# Substitutions in an antibody Fv against a Levilactobacillus brevis DUF5626 protein

The target was a DUF5626 domain-containing protein from Levilactobacillus brevis, possibly just one domain of it. The site lay mostly on beta strands and mixed lysines and other polar residues with hydrophobic ones.

Target sequence: MAHSSALSWSASYTIVTSGNKIKNVSNIKVSTRLGAITKKYMVKDSASKVTLHLTRSIGAVKYQAALSAHMQKGKLYVTFT

Starting Fv: VH: QVQLVQSGAEVKKPGASVKVSCKASGYTSDDLAFHWVRQAPGQGLEWMGEILRKDGKTNYNEKFNTRVTMTRDTSTSTVYMELSSLRSEDTAVYYCVLEEFLPYGGLRNYWGQGTTVTVSS VL: DIQLTQSPSFLSASVGDRVTITCSASTSVKYLEWYQQKPGKAPKLLIYTTSHLQSGVPSRFSGSGSGTEFTLTISSLQPEDFATYYCHQDSGIPDTFGQGTKLEIK

A model of the two together, with the target as the first chain:
Amino acid sequence: MAHSSALSWSASYTIVTSGNKIKNVSNIKVSTRLGAITKKYMVKDSASKVTLHLTRSIGAVKYQAALSAHMQKGKLYVTFT
Amino acid sequence: QVQLVQSGAEVKKPGASVKVSCKASGYTSDDLAFHWVRQAPGQGLEWMGEILRKDGKTNYNEKFNTRVTMTRDTSTSTVYMELSSLRSEDTAVYYCVLEEFLPYGGLRNYWGQGTTVTVSS
Amino acid sequence: DIQLTQSPSFLSASVGDRVTITCSASTSVKYLEWYQQKPGKAPKLLIYTTSHLQSGVPSRFSGSGSGTEFTLTISSLQPEDFATYYCHQDSGIPDTFGQGTKLEIK
Repeated sequence: MAHSSALSWSASYTIVTSGNKIKNVSNIKVSTRLGAITKKYMVKDSASKVTLHLTRSIGAVKYQAALSAHMQKGKLYVTFT
Repeated sequence: QVQLVQSGAEVKKPGASVKVSCKASGYTSDDLAFHWVRQAPGQGLEWMGEILRKDGKTNYNEKFNTRVTMTRDTSTSTVYMELSSLRSEDTAVYYCVLEEFLPYGGLRNYWGQGTTVTVSS
Repeated sequence: DIQLTQSPSFLSASVGDRVTITCSASTSVKYLEWYQQKPGKAPKLLIYTTSHLQSGVPSRFSGSGSGTEFTLTISSLQPEDFATYYCHQDSGIPDTFGQGTKLEIK
């Protein structure tokens, strides 16, 4: 699953599922055209949810974002905050 | 096993400069961020800045912006913090901190042993 | 700068007690970290991203909160938990820490 801004940055990763469980996460890719990625890490929130956390700095300003994958009732829900 | 080993204690006079080194080993990720944090005697923690290992990009606490310089040597896995125009209030323990990204391990955070810098006349 | 104010600054408690420490931010922050520091030692990360335990941290520690108000809770205090605790934010430049909460044995 992936999220991107055509103007400045993108993030993606691959999940492997079995039912509502996330069995594996791989292929974590993060890039930015502006500034730098100063922090990134993956959290397993539960057996059915993972979140990639990112901090990007552009000049003296930080932007923090999260990209979540959540399996519920056999469906994948992707949220970006 | 990640280890951060810092250079030894320093005694300096006001107006001098100090350069503290921090050598990292045992990490597995190529995406690393280093921070420097200091702690004056009996006081809390104060963030000085960060440097990315990969490209050397820095962000400094504006309190120190003109006095602090952070550099890295990727061939020796060493980062440096230089603080100039030292004052008595710069007396502190200086810590290097490594943040390492692991796909399933969440955030990994490692601290060096600290370097005592004493500024006195 | 984002100021973090911890409450209380000092706390006296007994083994087995439930302990809550709060951290109040001067403006909204997205994530909060909690560190434990024992005398003569470097700080140790306990909680990151507000509520996630660092590897090796006992489950009696928990973090919660959002916006400007955050808490660290120790559900049943153990002898090794007597230390100074700091909250930390990295939502802006510079990073900042709270002033610390010293947790002492009663």

All structures and binding effects here came from computational prediction, with nothing measured. Binder residues carry HC or LC for the heavy or light chain, numbered sequentially along each, and unprefixed residues belong to the target. The parent is the best design up to that point.

## HC Phe101Met

In complex with the target, HC Phe101Met was predicted to enhance affinity. The CDR-H3 phenylalanine had rested against target Ile28, Lys40, Tyr41 and Leu52, whereas methionine lay against Lys39. HC Tyr104 gained contact with Ser26 and Ile28, although contacts with Ala36 and Tyr41 were lost elsewhere. The flexible side chain may have let the loop settle differently. This variant became the parent.

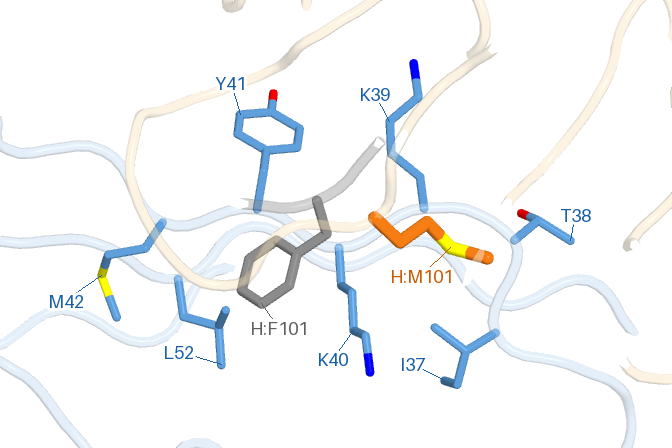
HC Phe101Met beside target Ile37 through Met42 and Leu52, with the old side chain gray, the new one orange and target residues blue. These views use one predicted model apiece and draw its polar contacts as dashes; the text counts only contacts that most of the models share.

## HC Leu102Glu

One would expect HC Leu102Glu to bind far more weakly than the parent. Leucine had only grazed target Tyr41 and Met42, and the variant could not be placed reliably. Such light contact does not explain the loss, though a charge might have disturbed CDR-H3 itself.

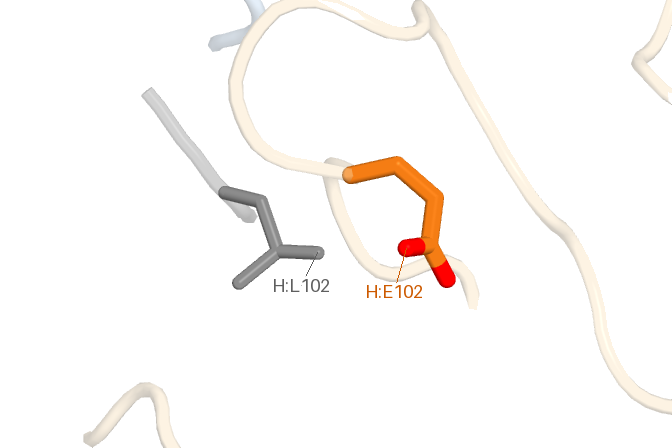
HC Leu102Glu laid onto the earlier design's pose, with no target residue close enough to draw.

## LC Ser91Tyr

Following LC Ser91Tyr, the modelled complex showed severely impaired binding. This CDR-L3 serine had hydrogen-bonded to target Gln64, and no dependable pose emerged with tyrosine. A large ring probably could not fit where the small hydroxyl had sat.

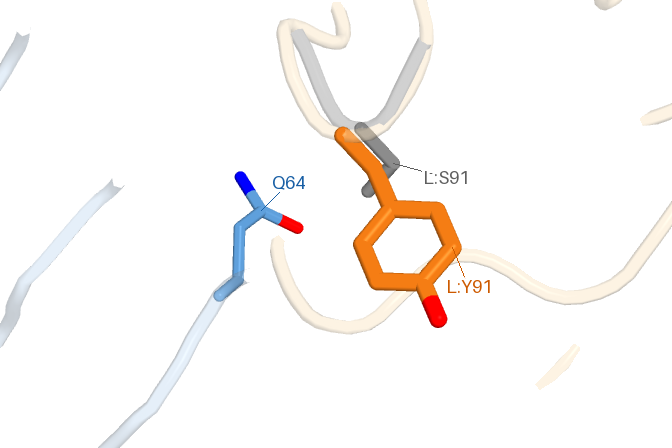
LC Ser91Tyr laid onto the earlier design's pose, beside target Gln64.

## HC Met101Phe and LC Lys30Arg

With HC Met101Phe and LC Lys30Arg, the binder outperformed the parent in predicted binding. The restored phenylalanine touched target Lys39 and Lys40, while HC Tyr104 left Ser26 and Ile28. In CDR-L1, arginine kept lysine's contact with Gln64 and its hydrogen bond to the Thr81 backbone. It also touched Ala65 and bonded further to Thr81 and the Gln64 backbone.

This new parent differed from the start only by LC Lys30Arg, so that substitution accounted for the net gain, plausibly because guanidinium can donate hydrogen bonds in several directions.

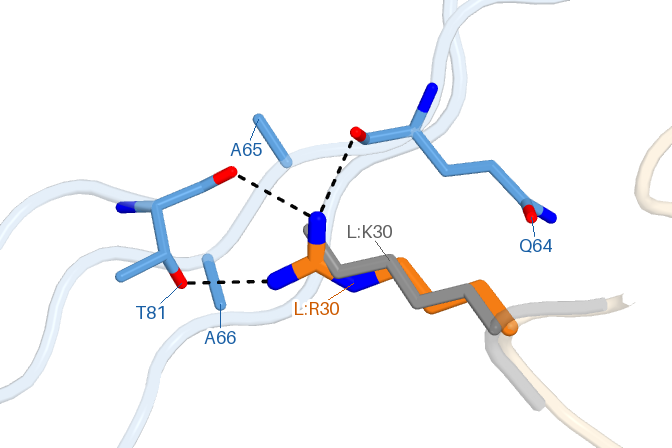
LC Lys30Arg with target Gln64, Ala65, Ala66 and Thr81.

## LC Arg30Tyr, Asp90Tyr and Ser91Ile

Where LC Arg30Tyr, Asp90Tyr and Ser91Ile were made, predicted affinity plunged. All three original residues had hydrogen-bonded to target Gln64, and LC Asp90 had also paired with Lys39. The variant's placement was uncertain, but bulky, less polar side chains presumably dismantled that network.

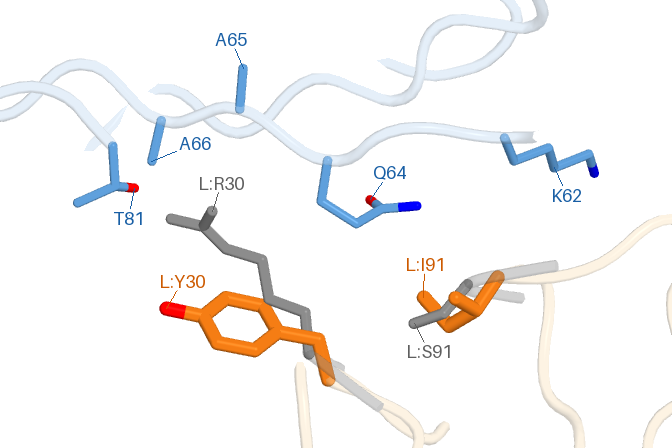
LC Arg30Tyr and Ser91Ile with target Lys62, Gln64, Ala65, Ala66 and Thr81.

## HC Lys57Thr and Tyr104Met

The variant with HC Lys57Thr and Tyr104Met was expected to bind more strongly than the parent. Threonine in CDR-H2 kept the contact with target Ala36, while methionine in CDR-H3 retained Val25 and reached Lys44. Either shedding a positive charge near a lysine-rich surface or adding a pliable hydrophobic chain could have helped. Both were carried forward.

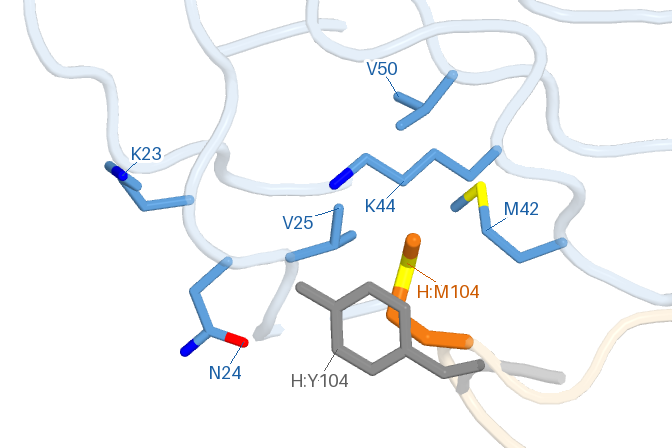
HC Tyr104Met with target Lys23, Asn24, Val25, Met42, Lys44 and Val50.

## LC Tyr48Trp and Asp95Leu

LC Tyr48Trp with Asp95Leu was predicted to reduce affinity greatly. The framework tyrosine had leaned on target Tyr41, and the CDR-L3 aspartate had formed a salt bridge with Lys62. The variant had no trustworthy pose. Crowding by tryptophan or leaving Lys62 against a nonpolar side chain could each have been responsible.

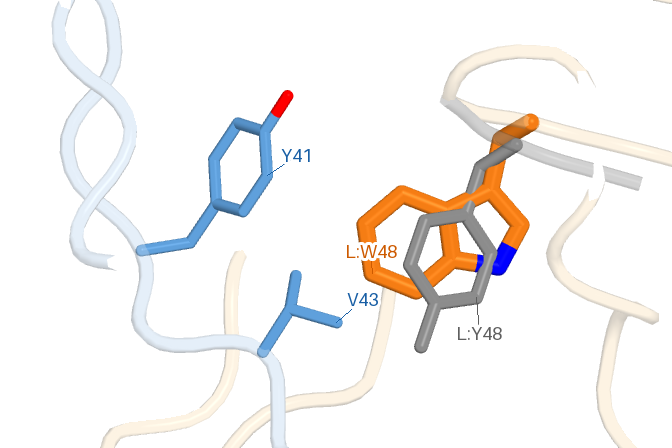
LC Tyr48Trp with target Tyr41 and Val43.

## HC Leu52Val, HC Arg53His and LC Asp95Asn

One would expect HC Leu52Val, HC Arg53His and LC Asp95Asn together to bind more tightly than the parent. Valine still touched target Thr38, and neither residue at HC 53 made lasting target contact. Asparagine replaced the Lys62 salt bridge with a hydrogen bond, while LC Glu33 gained a salt bridge to Lys39. A neutral partner apparently sufficed for Lys62, though no single substitution could be credited. All three entered the parent.

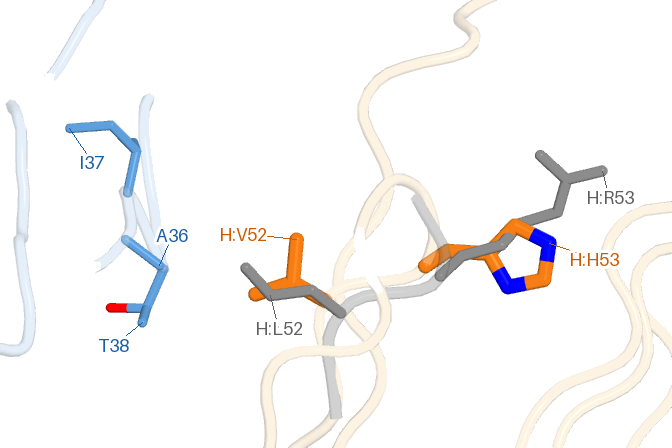
HC Leu52Val and Arg53His with target Ala36, Ile37 and Thr38.

## HC Val52Ile and LC Asp90Glu

Following HC Val52Ile and LC Asp90Glu, the modelled complex showed impaired binding. Isoleucine maintained contact with target Thr38. Glutamate kept the Lys39 salt bridge but lost aspartate's hydrogen bonds to Gln64. The extra methylene may have spoiled that geometry, although isoleucine could share the blame.

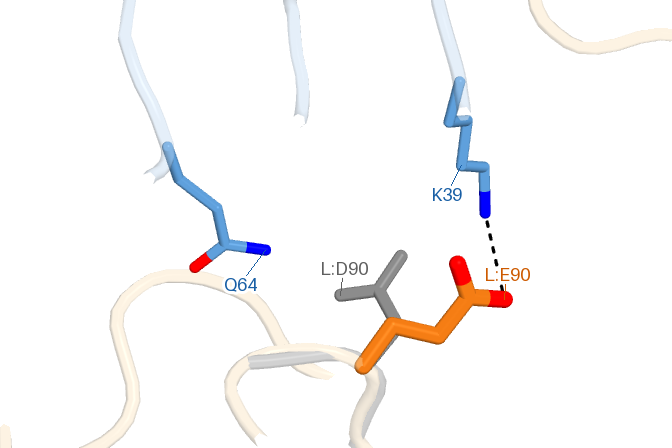
LC Asp90Glu with target Lys39 and Gln64.

## LC Tyr48Val and Thr49Tyr

With LC Tyr48Val and Thr49Tyr, the binder fell far below the parent in predicted binding. Valine still touched target Tyr41, and the new CDR-L2 tyrosine still touched His53, but threonine's hydrogen bond to Tyr41 disappeared. HC Met104 also left Lys44, while LC Tyr31 gained a bond to the Ala65 backbone. Swapping the large and small side chains probably spoiled the fit around Tyr41.

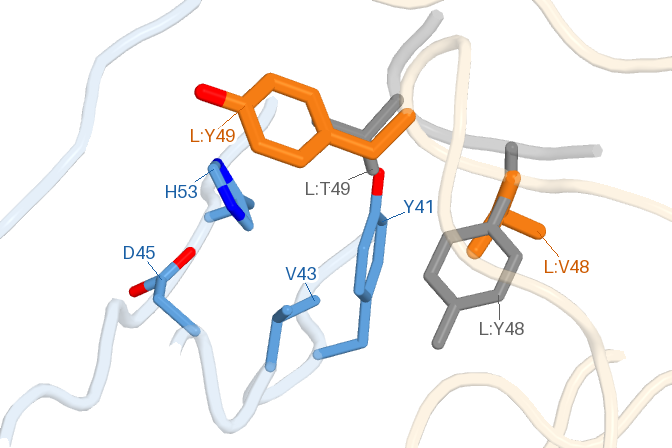
LC Thr49Tyr and Tyr48Val with target Tyr41, Val43, Asp45 and His53.

## HC Phe101Leu and LC Thr49Lys

Where HC Phe101Leu and LC Thr49Lys were made, computed affinity dropped steeply. In this parent, phenylalanine again lay against target Ile28, Lys40, Tyr41 and Leu52, and threonine met Tyr41 and His53. No reliable pose was found. Since methionine had worked at HC 101, the long, charged lysine seemed the likelier culprit, but neither was tested alone.

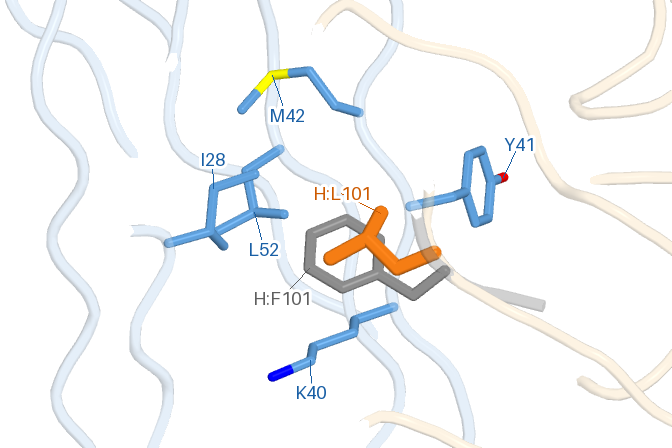
HC Phe101Leu with target Ile28, Lys40, Tyr41, Met42 and Leu52.

## LC Tyr31Asn and Ile93Trp

The variant with LC Tyr31Asn and Ile93Trp was expected to bind much more weakly than the parent. The CDR-L1 tyrosine had hydrogen-bonded to target His53 and covered it and Gln64, while the CDR-L3 isoleucine had nestled against Ala60 and Lys62. The pose became uncertain. Asparagine may have been too short, tryptophan too large, or both.

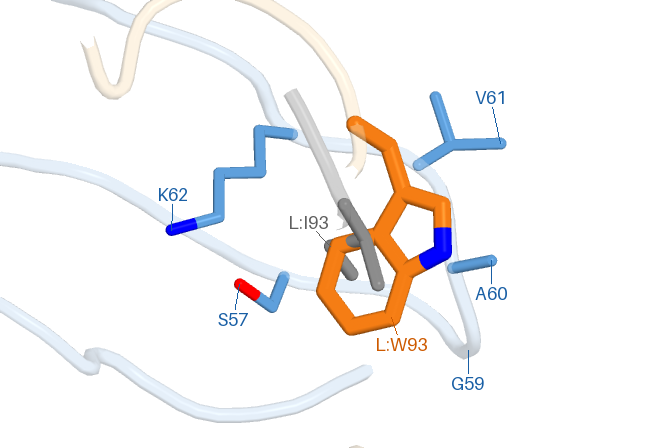
LC Ile93Trp with target Ser57, Gly59, Ala60, Val61 and Lys62.

## HC Val52Leu, HC Leu107Phe and LC Asn95Asp

Combining HC Val52Leu, HC Leu107Phe and LC Asn95Asp was predicted to reduce affinity. The two reversions kept contact with target Thr38 and restored the Lys62 salt bridge. Phenylalanine in CDR-H3 touched Lys39 and Tyr41, as leucine had. However, LC Glu33 lost its salt bridge to Lys39, HC Glu99 no longer nestled against that lysine, and HC Phe101 left Leu52. The ring may have crowded this area, or the reversions may have undone the earlier gain.

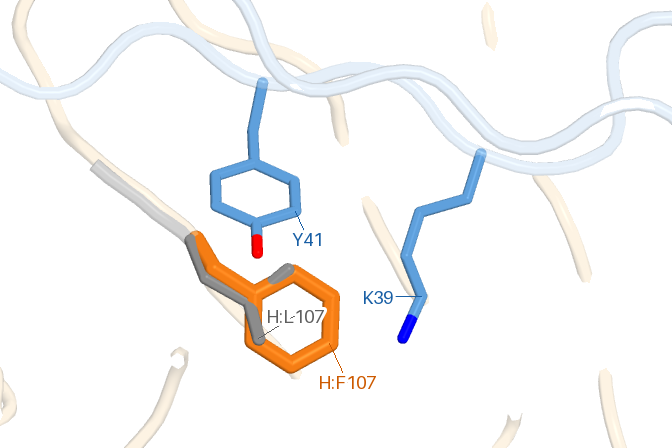
HC Leu107Phe with target Lys39 and Tyr41.

## LC Asp90Asn

One would expect LC Asp90Asn to bind about as tightly as the parent. Asparagine gave up the salt bridge to target Lys39 but preserved the hydrogen bonds to Gln64. Glutamate had done the opposite, suggesting that length and Gln64 bonding mattered more here than charge. The parent was retained.

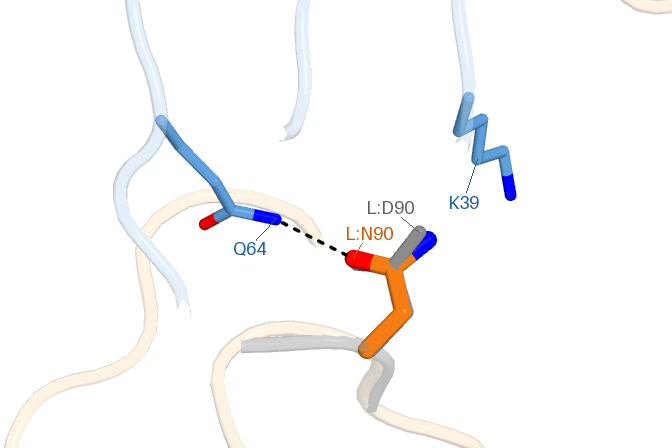
LC Asp90Asn with target Lys39 and Gln64.

## LC Ser91Arg and Ile93Ala

Following LC Ser91Arg and Ile93Ala, the modelled complex showed badly impaired binding. Arginine touched target Gln64 without serine's hydrogen bond, alanine hardly reached Ala60 and Lys62, and HC Asn59 lost its bond to Ser57. CDR-L3 seemed overfilled at one position and underfilled at the other.

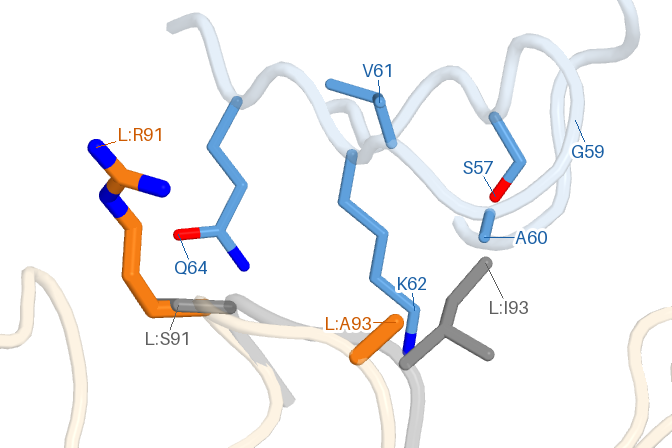
LC Ile93Ala and Ser91Arg with target Ser57, Gly59 through Lys62, and Gln64.

## HC Gly106Tyr, LC Tyr31Ile and LC Tyr48Phe

With HC Gly106Tyr, LC Tyr31Ile and LC Tyr48Phe, the binder greatly underperformed the parent in predicted binding. Glycine's backbone hydrogen bond to target Met42 vanished, and isoleucine traded His53 and Gln64 for Tyr41. LC Phe48 kept Tyr41 and added Val43, while HC Phe101 shifted from Ile28, Tyr41 and Leu52 toward Thr38 and Lys39. The new contacts, including a salt bridge from LC Asp90 to Lys62, apparently could not replace the lost anchors.

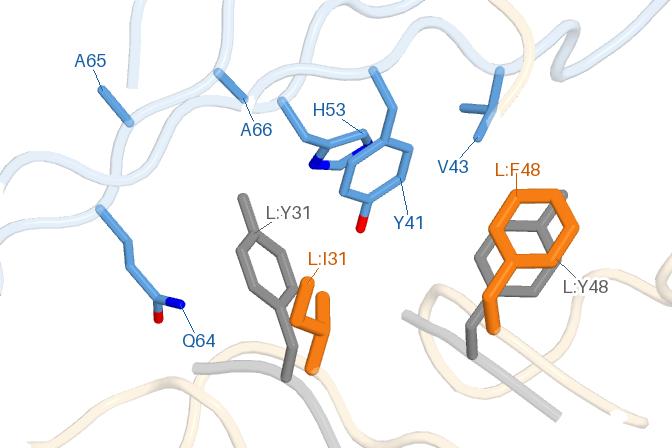
LC Tyr31Ile and Tyr48Phe with target Tyr41, Val43, His53, Gln64, Ala65 and Ala66.

## HC Phe101Trp

Where HC Phe101Trp was made, predicted affinity was roughly preserved. Tryptophan kept target Lys40 but exchanged Ile28, Tyr41 and Leu52 for Thr38 and Lys39. HC Leu102 gained a backbone bond to Met42, while other HC contacts with Ile28, Thr38 and Lys40 lapsed. The gains and losses seemingly balanced, and the parent stayed.

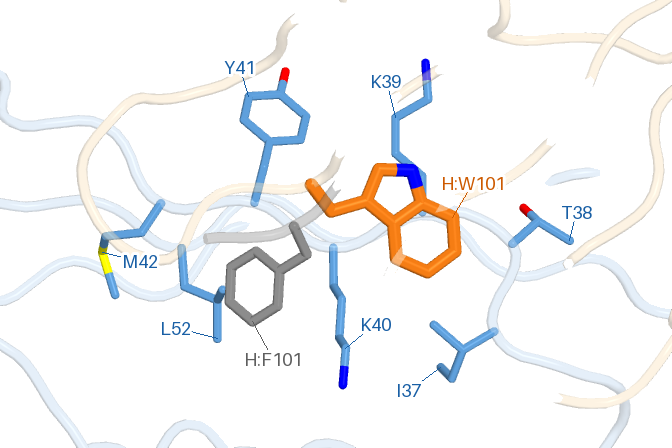
HC Phe101Trp with target Ile37 through Met42 and Leu52.

## LC Thr49Ser

LC Thr49Ser was expected to bind on par with the parent. Serine touched target Tyr41, but without threonine's hydrogen bond to it or contact with His53. Small size therefore looked more important than that bond, consistent with the poor tyrosine and lysine variants. Threonine was kept.

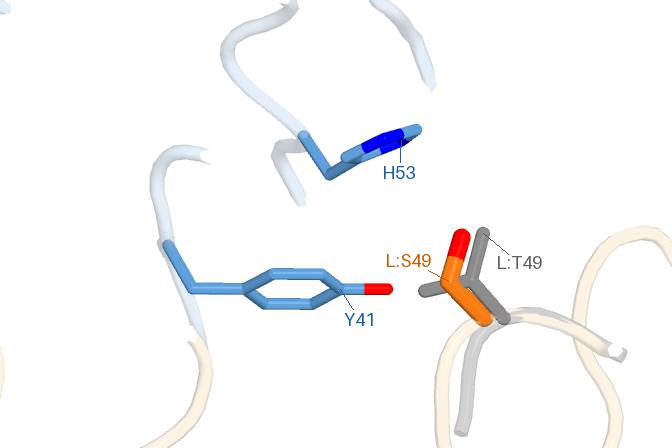
LC Thr49Ser with target Tyr41 and His53.

## What this target wants from a binder

The best design carried HC Leu52Val, Arg53His, Lys57Thr and Tyr104Met, with LC Lys30Arg and Asp95Asn. It had a confidently modelled interface and was predicted to bind far better than the start.

Final Fv: VH: QVQLVQSGAEVKKPGASVKVSCKASGYTSDDLAFHWVRQAPGQGLEWMGEIVHKDGTTNYNEKFNTRVTMTRDTSTSTVYMELSSLRSEDTAVYYCVLEEFLPMGGLRNYWGQGTTVTVSS VL: DIQLTQSPSFLSASVGDRVTITCSASTSVRYLEWYQQKPGKAPKLLIYTTSHLQSGVPSRFSGSGSGTEFTLTISSLQPEDFATYYCHQDSGIPNTFGQGTKLEIK

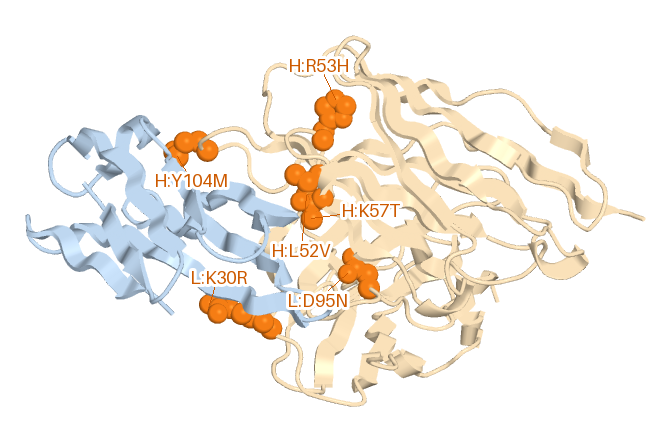
The final complex, with the target pale blue, the binder pale orange and side chains that differ from the start as orange spheres.

The predictions favored a polar network around target Gln64: arginine at LC 30, tyrosine at LC 31 also reaching His53, aspartate or asparagine at LC 90, and serine at LC 91. The preferred design met Lys39 with HC Glu99 and LC Glu33, Lys40 with HC Asp31, and Lys62 with HC Glu50 and LC Asn95.

Along CDR-H3, they favored leucine at HC 102, methionine at HC 104, glycine at HC 106 for backbone pairing with Met42, and leucine at HC 107. HC 101 accepted phenylalanine, methionine or tryptophan. Elsewhere, the preferred design had valine at HC 52 against Thr38, tyrosine at LC 48 and a small residue at LC 49 against Tyr41, and isoleucine at LC 93 against Ala60 and Lys62.

The clearest things to avoid were glutamate at HC 102 and bulk at LC 91. On evidence from combined substitutions, the predictions also disfavored enlarging LC 49 or 90, resizing LC 93, and replacing LC Tyr31 or HC Gly106.